Substitutions in a minibinder against a MaoC-like domain-containing protein

The target is a MaoC-like domain-containing protein from Actinomycetes, possibly one domain of it.

Target sequence: MRVGQLVGKFSPNFDDAHVHSFKTAVDPHSEIYSSEIPPSLAFDTLHAVKEFIELPQGTVHSKEATQFHGIAEPHLSTTVEIFVADKSVRKGKQNFTLEYRAFSGEAHVLTAYKSFVIPGVSTEAEKNPIAFDFGLFGNKLDATHTYALNDTKFQVTQELLDSFGEVTATDGPIHSDPEIATPQFGGTILQGMYLFELTSQRMSCLSSTERWLQSGKIAAKFVGSSITGETVSIATAMRNIDEDSQRIHCSFEARTDSGRTVFVAEAEGPLDSKLILEKAK

Starting binder, the first reference: MITLEDLEKMTDEELEDLYFRMLENDDLLDKYYDPDDPFGEGDIFNDLADFYFSKYFGLPYRFRR

Backbone model:
């Protein structure tokens, strides 16, 4: 594969039954999505990638980033194009970053970067790697005062893993089969994209789902794993307010009840000052 | 190599800067954390992340001794 190469194209499944199943898995109380198509459905991520490229066993999904540009219209077809954005070497292993471009009809509604570390030794790289985080991981700290929001907490259950895994096609053996996962990890593993979805939902609460999906950005690193039986807490810090643009920057950390950090994310999106005061509690 | 002793001597601003430098720089992060080993010893990065979020949530920094 070569940087700039089109890997493939697909149309995500936006059938009403599939959309309902996804909403039930991640938004069971209908607090986030009403008529909107959840953007994570545009990302039929590992399954669609496997149709176009081989991902060896032991491949690690290490990073995810999304820039939202608009809302997918249910009555228009949606097309996702996948490109090779980067080839690099990370700790002697091949690292790929893929760029996803989603279109609702002709409208560009979303750009995503997905990074994978492939097992085995590699020295192959195409020059000019860039940061694939939409500028969110930079050291640009503002003097704006920071506030904590209440944690999101949930228990990792096999029912949760199965429900999310089925609707996102992330139900491979390490997520679905205790006989395979337990010897290696101590239990079946929560999908990192579940944490990514929850942090996206938290940002939508700071304004509205519509405003978030029109201009939000989020970037995450998957830095550990949580397993069935653990409780995960997602801490949220409101870090900077840009008064000129009416936008907010937030930092996220997911921890297990043993205190291990398994996920970190940075996000920037629209701000409703009235809602922020009500939700900071 | 940065150690836990080094972190204990850093100011809050230095710890925050180091945390975001590790977010920005995979080569730096990889010296202190292994994403391929979900049960590995990630003490330095876990400690930095815990410091950063403990600072902004008012919780005790549980890995500082």
């Amino acid at each position: 594969m070569r940087v700039g190469q089109l890997v493939g194209k697909f149309s995500p499944n936006f059938d009403d039954a599939h959309v309902h199943s996804f909403k039930t898995a991640v938004d069971p109380h209908s607090e986030i999505y009403s008529s909107e198509i959840p953007p994570s459905l545009a990302f039929d991520t590992l399954h669609a990638v496997k149709e176009f490229i081989e991902l060896p066993q032991g491949t690690v999904h290490s990073k995810e980033a999304t820039q939202f540009h608009g809302i997918a219209e249910p009555h228009l077809s949606t097309t996702v194009e996948i490109f090779v954005a980067d080839k690099s070497v990370r700790k002697g292993k091949q690292n790929f970053t893929l760029e996803y471009r989603a279109f609702s009809g002709e409208a560009h509604v979303l750009t995503a970067y997905k990074s994978f570390v492939i097992p085995g030794v590699s020295t192959e790289a195409e020059k000019n790697p860039i940061a694939f985080d939409f500028g969110l991981f930079g050291n640009k700290l503002d003097a704006t005062h920071t506030y904590a929001l209440n944690d999101t907490k949930f228990q990792v259950t096999q029912e949760l893993l199965d429900s999310f895994g089925e609707v996102t096609a992330t139900d491979g053996p390490i997520h679905s089969d205790p006989e395979i996962a337990t010897p290696q990890f101590g239990g079946t593993i929560l999908q990192g994209m579940y944490l990514f979805e929850l942090t996206s939902q938290r940002m939508s609460c700071l304004s509205s789902t519509e405003r978030w999906l029109q201009s939000g950005k989020i970037a995450a690193k998957f830095v550990g794993s949580s397993i069935t039986g653990e409780t995960v807490s997602i801490a949220t810090a409101m870090r900077n307010i840009d008064e000129d643009s009416q936008r907010i920057h937030c930092s996220f950390e997911a921890r297990t009840d043993s205190g291990r950090t398994v996920f970190v994310a940075e996000a920037e999106g629209p701000l409703d000052s009235k809602l922020i005061l009500e939700k900071a509690k | 190599m940065i150690t836990l002793e080094d972190l204990e001597k850093m100011t809050d601003e230095e710890l925050e800067d180091l945390y975001f430098r590790m977010l920005e720089n995979d080569d730096l992060l990889d010296k202190y954390y292994d994403p391929d080993d979900p049960f590995g010893e990630g003490d330095i990065f876990n400690d930095l992340a815990d410091f950063y979020f403990s600072k902004y949530f008012g919780l005790p920094y549980r890995f500082r001794r």

Every structure and every outcome below is computed by prediction; none has been measured in an assay.

Is complex formation with the target predicted to be favoured or disfavoured by F20R + P35Y + N46Q in the binder? Result: Neither; predicted formation is about unaffected, and the starting design stays the reference. In helix 2, F20 lies against the target's R239 and E266; R20 instead forms a salt bridge with E266 and hydrogen-bonds to the backbone of F137. In the loop, P35 makes little contact, while Y35 reaches S62. In helix 4, Q46 hydrogen-bonds to the backbone of T261. Meanwhile the binder's F45 loses V264, and F53 loses S251 and F252. Perhaps the new polar contacts merely offset the lost hydrophobic ones.

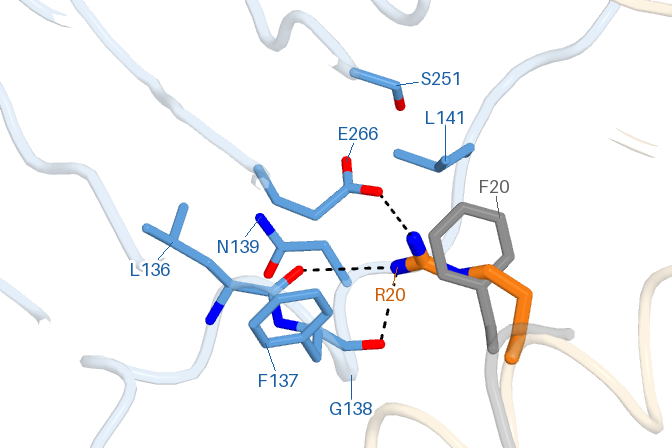
F20R in the binder, with the old side chain gray, the new one orange and target residues including F137, R239's neighbour S251 and E266 in blue. In every panel, a dashed line is a polar contact in that particular model; the text counts only contacts that most of the models share.

Does F20K + N46Q give this binder better predicted affinity for the target than the reference has? Result: No, poorer predicted affinity; the reference is unchanged. K20 gives up F20's contacts with the target's R239 and E266 and gains a hydrogen bond to the backbone of N139. Q46 again hydrogen-bonds to the backbone of T261, and F53 now meets V264. These contacts do not clearly explain the loss, and the mutant does not separate the two substitutions.

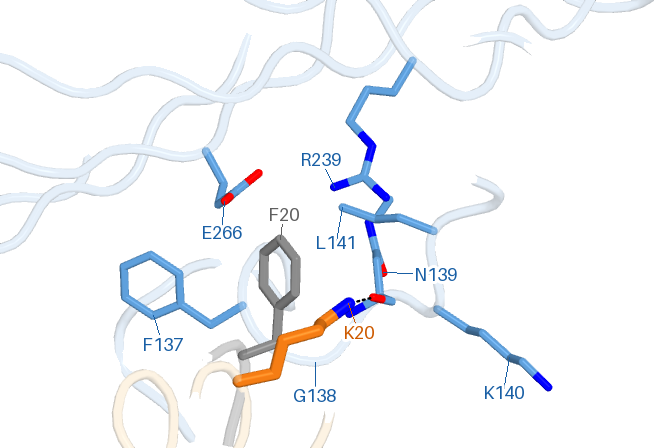
F20K in the binder, shown with the target's N139, R239 and E266.

Does P38K + N46E confer improved recognition of the target? Result: No, recognition is predicted to worsen by a large margin, so the reference stays. P38 sits in the binder's loop, where its backbone hydrogen-bonds to the target's R260; N46, in helix 4, only grazes R260 and T261. For the mutant, the model finds no placement it trusts, so there are no new contacts to read. One plausible factor is the loss of proline, whose ring stiffens a loop, but N46E could also contribute.

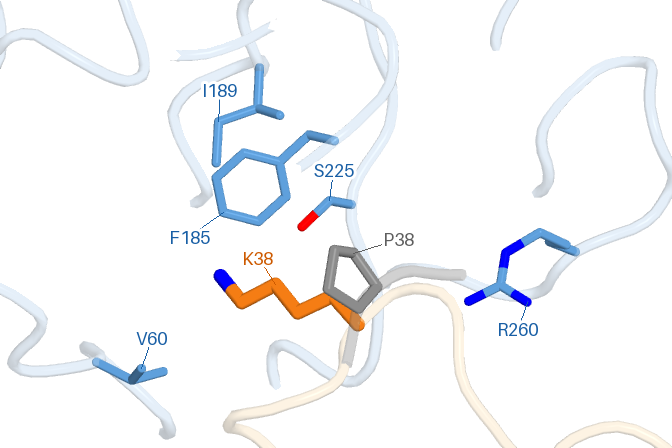
P38K in the binder, shown with the target's F185, S225 and R260.

Is the target predicted to be bound less tightly after D34N + P38E? Result: Yes, less tightly; the reference holds. D34 is a loop residue lying near the target's K91, and N34 removes its negative charge. E38 replaces the same proline as before, this time with an acid rather than a base. The mutant's docking is again uncertain. Losing a negative charge beside a lysine may hurt, though the change at P38 is an equally open suspect.

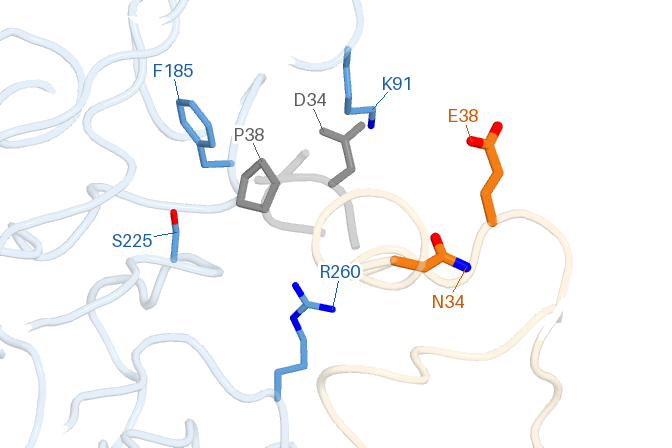
P38E and D34N in the binder, laid onto the earlier design's pose, with the target's K91, F185, S225 and R260.

Can you tell me whether F20V + P38S + R62T is predicted to improve or worsen binding to the target? Result: It worsens it, and the reference is kept. V20 shifts from the target's R239 and E266 to G138 and K140. S38 comes only slightly near Q184, without P38's backbone hydrogen bond to R260. R62, in the tail, has its positive charge close to R255; T62 removes that clash but makes no lasting contact. Y52 and Y56 gain L141, while E24 loses F137. The loop's lost hydrogen bond may outweigh these gains, but the substitutions are not separated.

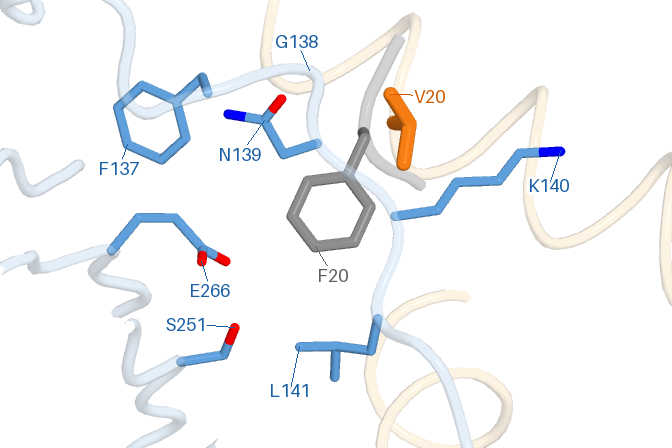
F20V in the binder, shown with the target's G138, K140 and E266.

If E16V + Y19G + R21V were the only difference from the reference, would predicted binding remain the same? Result: No, it would decrease greatly, and the reference stands. All three residues are in helix 2. E16 and Y19 make only marginal contact with the target's L141 and V264 respectively, and R21 makes none that lasts. The mutant has no dependable predicted pose. Since so little contact was at stake, the damage may lie in the helix itself: glycine is flexible and tends to weaken helices.

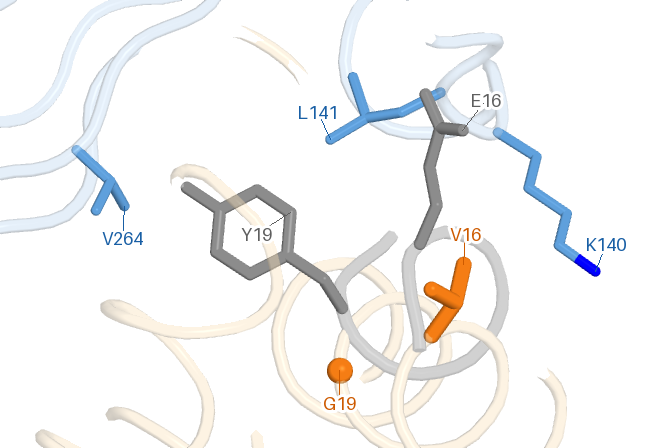
E16V and Y19G in the binder, shown with the target's K140, L141 and V264.

Is complex formation predicted to be favoured or disfavoured by D26W + D30Q + R62N? Result: Strongly disfavoured; the reference is unchanged. In helix 3, D26 forms salt bridges with the target's K63, R90 and K221, and D30 forms one with R90. W26 and Q30 are both uncharged, so those salt bridges cannot form. N62 relieves the like charges near R255, evidently without rescuing the mutant, whose pose is unreliable. The likeliest reason is the loss of two acids facing a basic patch.

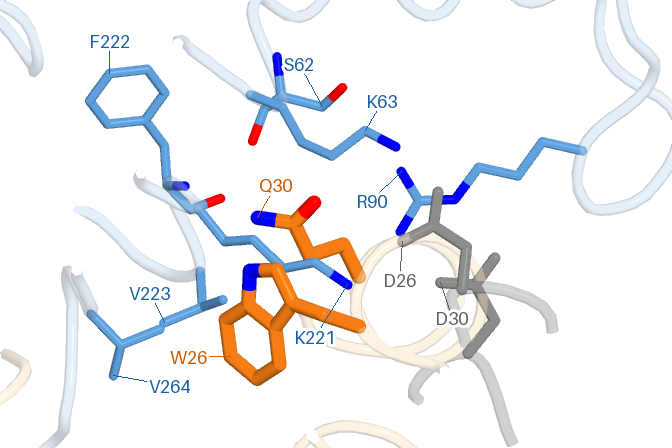
D26W and D30Q in the binder, laid onto the earlier design's pose, with the target's K63, R90 and K221.

Does F20I + R21Q + R62N give better predicted affinity than the reference has? Result: No, poorer predicted affinity, so the reference remains. I20 replaces the phenylalanine that lies against the target's R239 and E266. R21 had no lasting contact to lose, and N62 again removes a positive charge near R255. Without a trustworthy pose for the mutant, the contacts cannot explain the result. As with V20, a smaller hydrophobic side chain at position 20 arrives in a losing combination, but that does not isolate its effect.

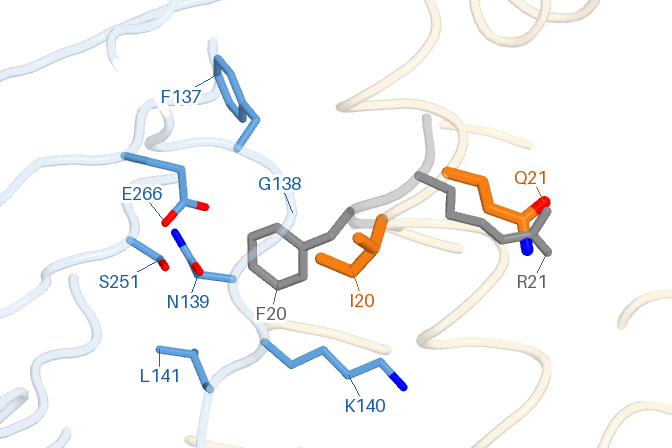
F20I and R21Q in the binder, shown with the target's F137, K140 and E266.

Does D30W + F39D confer improved recognition of the target? Result: No, recognition is predicted to worsen; the reference is retained. D30 forms a salt bridge with the target's R90 and also touches K91; W30 has no charge with which to replace it. F39, in the loop, lies against the target's F185, and D39 puts a charge where an aromatic ring had been. The model cannot place the mutant firmly. Each site plausibly receives the wrong kind of side chain, though their shares cannot be divided.

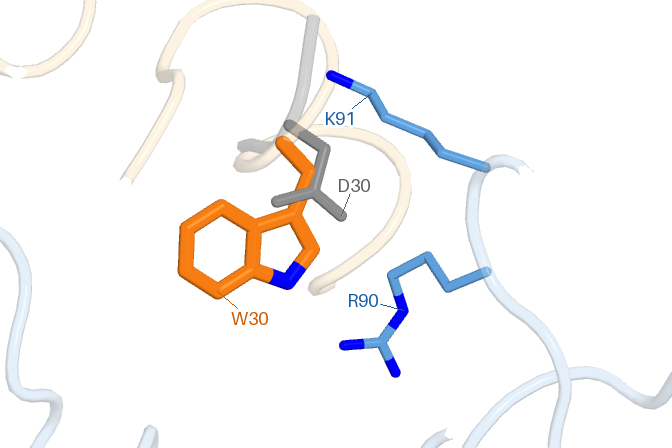
D30W in the binder, shown with the target's R90 and K91.

Is the target predicted to be bound less tightly after D34Q + A49N + R62Y? Result: Yes, far less tightly, and the reference stays. Q34, like N34 earlier, removes the negative charge near the target's K91. In helix 4, the small A49 sits against T261, and N49 is larger and polar. Y62 removes the like charge near R255. The mutant's pose is not credible enough to show new contacts. Crowding at A49 is one possible reason, but nothing here isolates it.

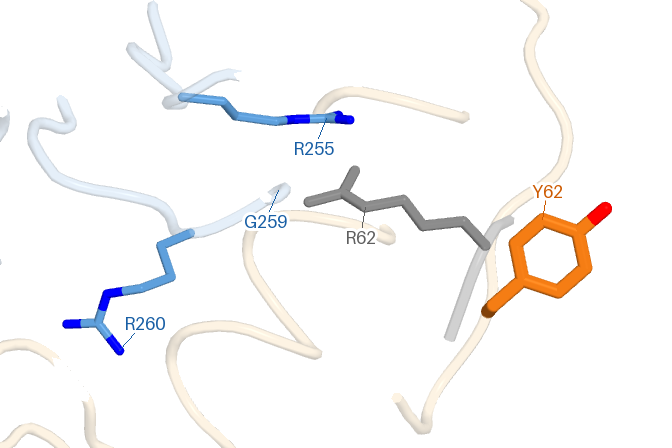
R62Y in the binder, laid onto the earlier design's pose, with the target's R255, G259 and R260.

Can you tell me whether Y19F + F20R + P38L is predicted to improve or worsen binding? Result: It worsens it; the starting design is still the reference. F19 lacks tyrosine's hydroxyl, at a site only brushing the target's V264. R20 also appears in the earlier mutant that was about equal to the reference, so it is not an obvious culprit. L38 is hydrophobic like proline but lacks its ring. Loss of that rigidity may matter again, though no confident placement is available to test the idea.

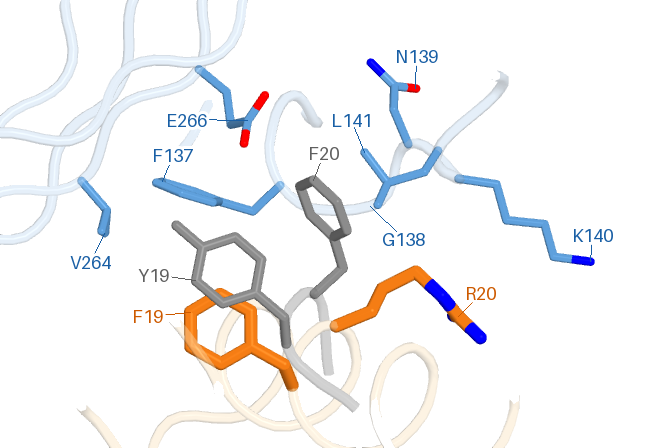
F20R and Y19F in the binder, shown with the target's F137, V264 and E266.

If D30E + P35Y + N46Q were the only difference from the reference, would predicted binding remain the same? Result: No, it would increase, and this mutant becomes the new reference. E30 keeps D30's salt bridge with the target's R90 and adds a backbone hydrogen bond to K91. Y35 lies against S62, V117 and F222, where P35 had only slight contact. Q46 hydrogen-bonds to the backbone of V223 and T261. Y33 and P38 also gain contact with G224, while F20 loses E266 and F45 loses V264. A likely reason is added contact with the acid's charge retained. P35Y + N46Q also occur in the earlier neutral mutant, but there alongside F20R, so D30E cannot take sole credit.

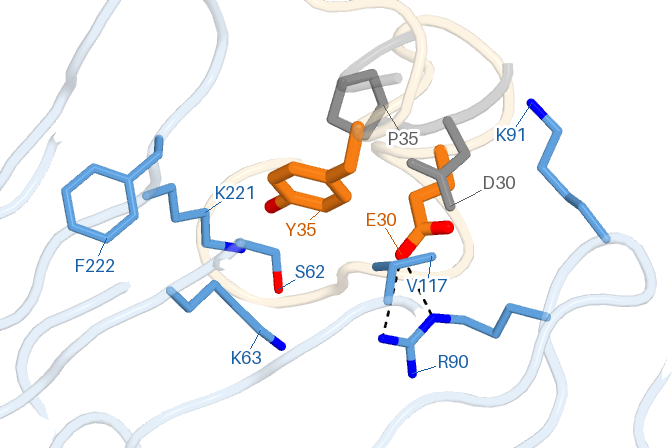
P35Y and D30E in the binder, shown with the target's S62, R90, K91, V117 and F222.

Is complex formation predicted to be favoured or disfavoured by L23Q + E41M + F45W, now made in the new reference? Result: Strongly disfavoured; that reference is kept. In helix 2, L23 lies against the target's F137 and K221, and its backbone hydrogen-bonds to K221. F45, in helix 4, covers V223, while E41 in the loop hardly meets R260. The mutant has no reliable pose. Polar Q23 may suit F137 less well than leucine does, but the larger W45 could equally be at fault.

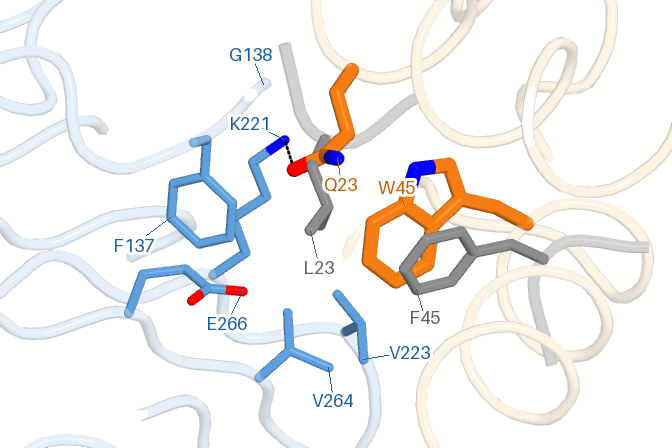
L23Q and F45W in the binder, shown with the target's F137, K221 and V223.

Does F20E + D27E + E41Y give better predicted affinity than the reference has? Result: No, poorer predicted affinity, and the reference is unchanged. F20 lies against the target's G138 and R239; E20 only skims K140 and L141. E27 stays near R90, as D27 was, and approaches N128. Y41 gains V223 and a backbone hydrogen bond to R260. Elsewhere, the salt bridge from E13 to K140 disappears. E20's meagre replacement contact may be a weakness, even though Y41 makes more contact than E41 did.

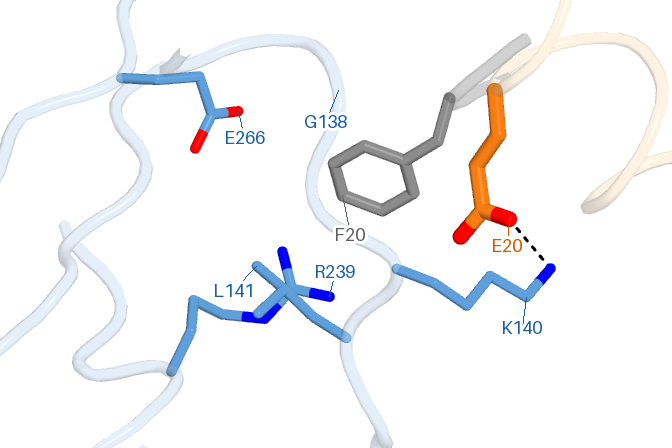
F20E in the binder, shown with the target's G138, K140, L141 and R239.

Does F20Y + D26S + F39E confer improved recognition of the target? Result: No, recognition is predicted to worsen greatly; the reference stands. Y20 keeps an aromatic ring in helix 2. S26, however, cannot make D26's salt bridges with the target's K63, R90 and K221. E39 places a charge where F39 had covered F185, I189, S225 and I227. The mutant's pose is unresolved. Losing charge in one place and hydrophobic character in another is a reasonable explanation, without showing which matters more.

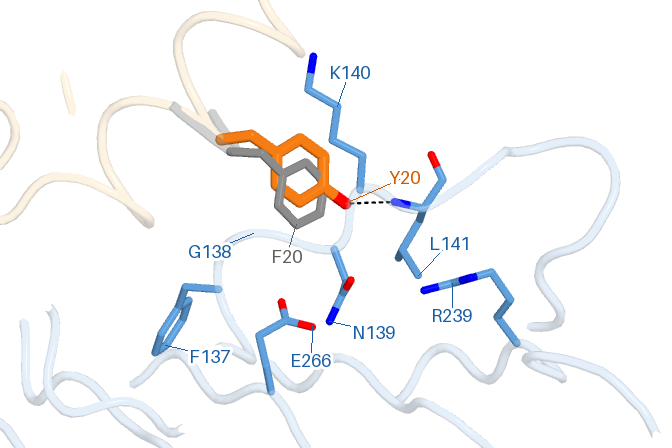
F20Y in the binder, shown with the target's F137, G138, R239 and E266.

Is the target predicted to be bound less tightly after M22L + Y35P? Result: Yes, far less tightly, so the reference remains. M22, in helix 2, has slight contact with the target's K221, and L22 is a similar hydrophobic residue. P35 restores the starting residue and removes the tyrosine ring from S62, V117 and F222. That loss probably contributes. Yet the starting design also carries P35 and has a predicted interface, so lost contact alone does not explain so large a fall.

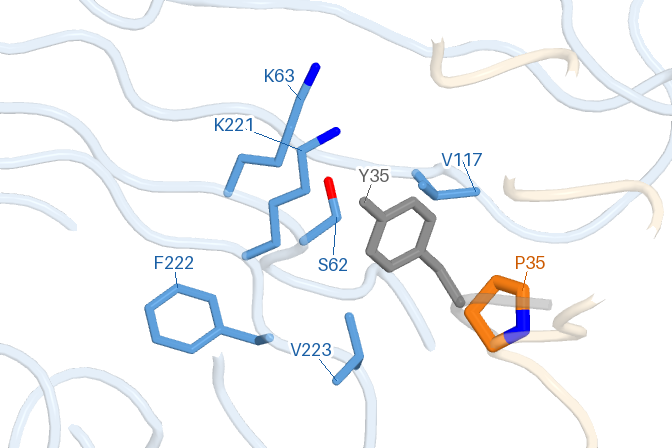
Y35P in the binder, shown with the target's S62, V117 and F222.

Can you tell me whether F20K + Y56L is predicted to improve or worsen binding? Result: It improves it, and the mutant becomes the reference. K20 exchanges F20's contacts with the target's G138 and R239 for hydrogen bonds to the backbone of F137 and N139. In helix 4, L56 keeps Y56's contact with T146 and adds A237 and R239; F53 gains V264. Contacts from E13, E16 and D17 to K140 are lost. The added hydrophobic contact at L56 may help. F20K lost in its earlier pairing with N46Q, so its value may depend on the surrounding design, and this pair does not isolate it.

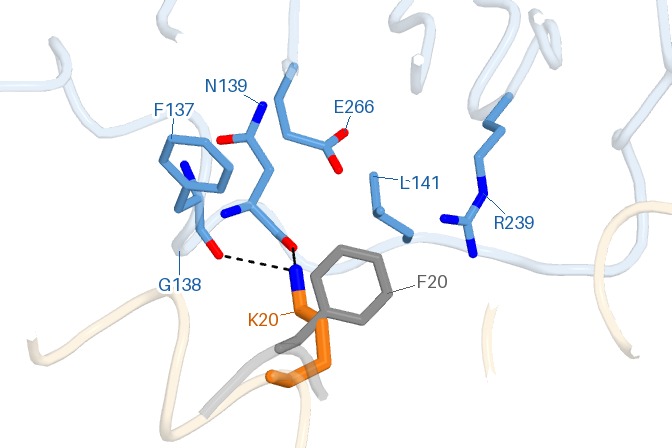
F20K in the binder, shown with the target's F137, N139, R239 and E266.

This last mutant is the overall best, predicted to be far better than the starting design. It carries F20K, D30E, P35Y, N46Q and Y56L.

Final binder sequence: MITLEDLEKMTDEELEDLYKRMLENDDLLEKYYDYDDPFGEGDIFQDLADFYFSKLFGLPYRFRR

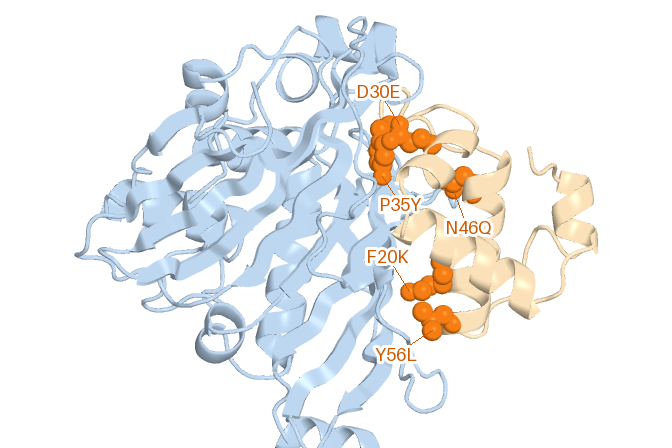
The whole final complex, with the target pale blue, the binder pale orange and the side chains that differ from the start shown as orange spheres.

What does this target want from a binder? The predictions favor acids on helix 3 facing its basic patch. In the final design, D26 pairs with K63 and K221, D27 with R90, and E30 with R90. Uncharged replacements at 26 and 30 appear only in losing mutants, whereas D30E, which keeps the charge, is part of a gain. Nearby, D34 and D36 pair with K91 and K93; both uncharged substitutions at 34 also lose, always in company.

The loop favors a large aromatic at 35, against S62 and F222, and a hydrophobic aromatic at 39, against F185, I189 and I227. Acids at 39 are best avoided. P38 is best left alone: basic, acidic, small polar and aliphatic replacements all sit in losing mutants, though never by themselves.

Helix 2 favors L23 against F137 and K221. Position 20 is less settled: lysine belongs to the best design but also to a losing one, arginine to a neutral and a losing one, and valine, isoleucine, glutamate and tyrosine only to losing ones. Glycine within this helix looks risky.

On helix 4, the predictions favor hydrophobic F45, F53, L56 and F57 over the target's nonpolar surfaces, small A49 beside T261, Q46 for the backbone of T261, and D50 for a salt bridge with R255. R62 is a caution: its charge sits awkwardly near R255, yet every mutant that removes it also changes something else and loses. These are leads for single-substitution tests, not established rules of binding.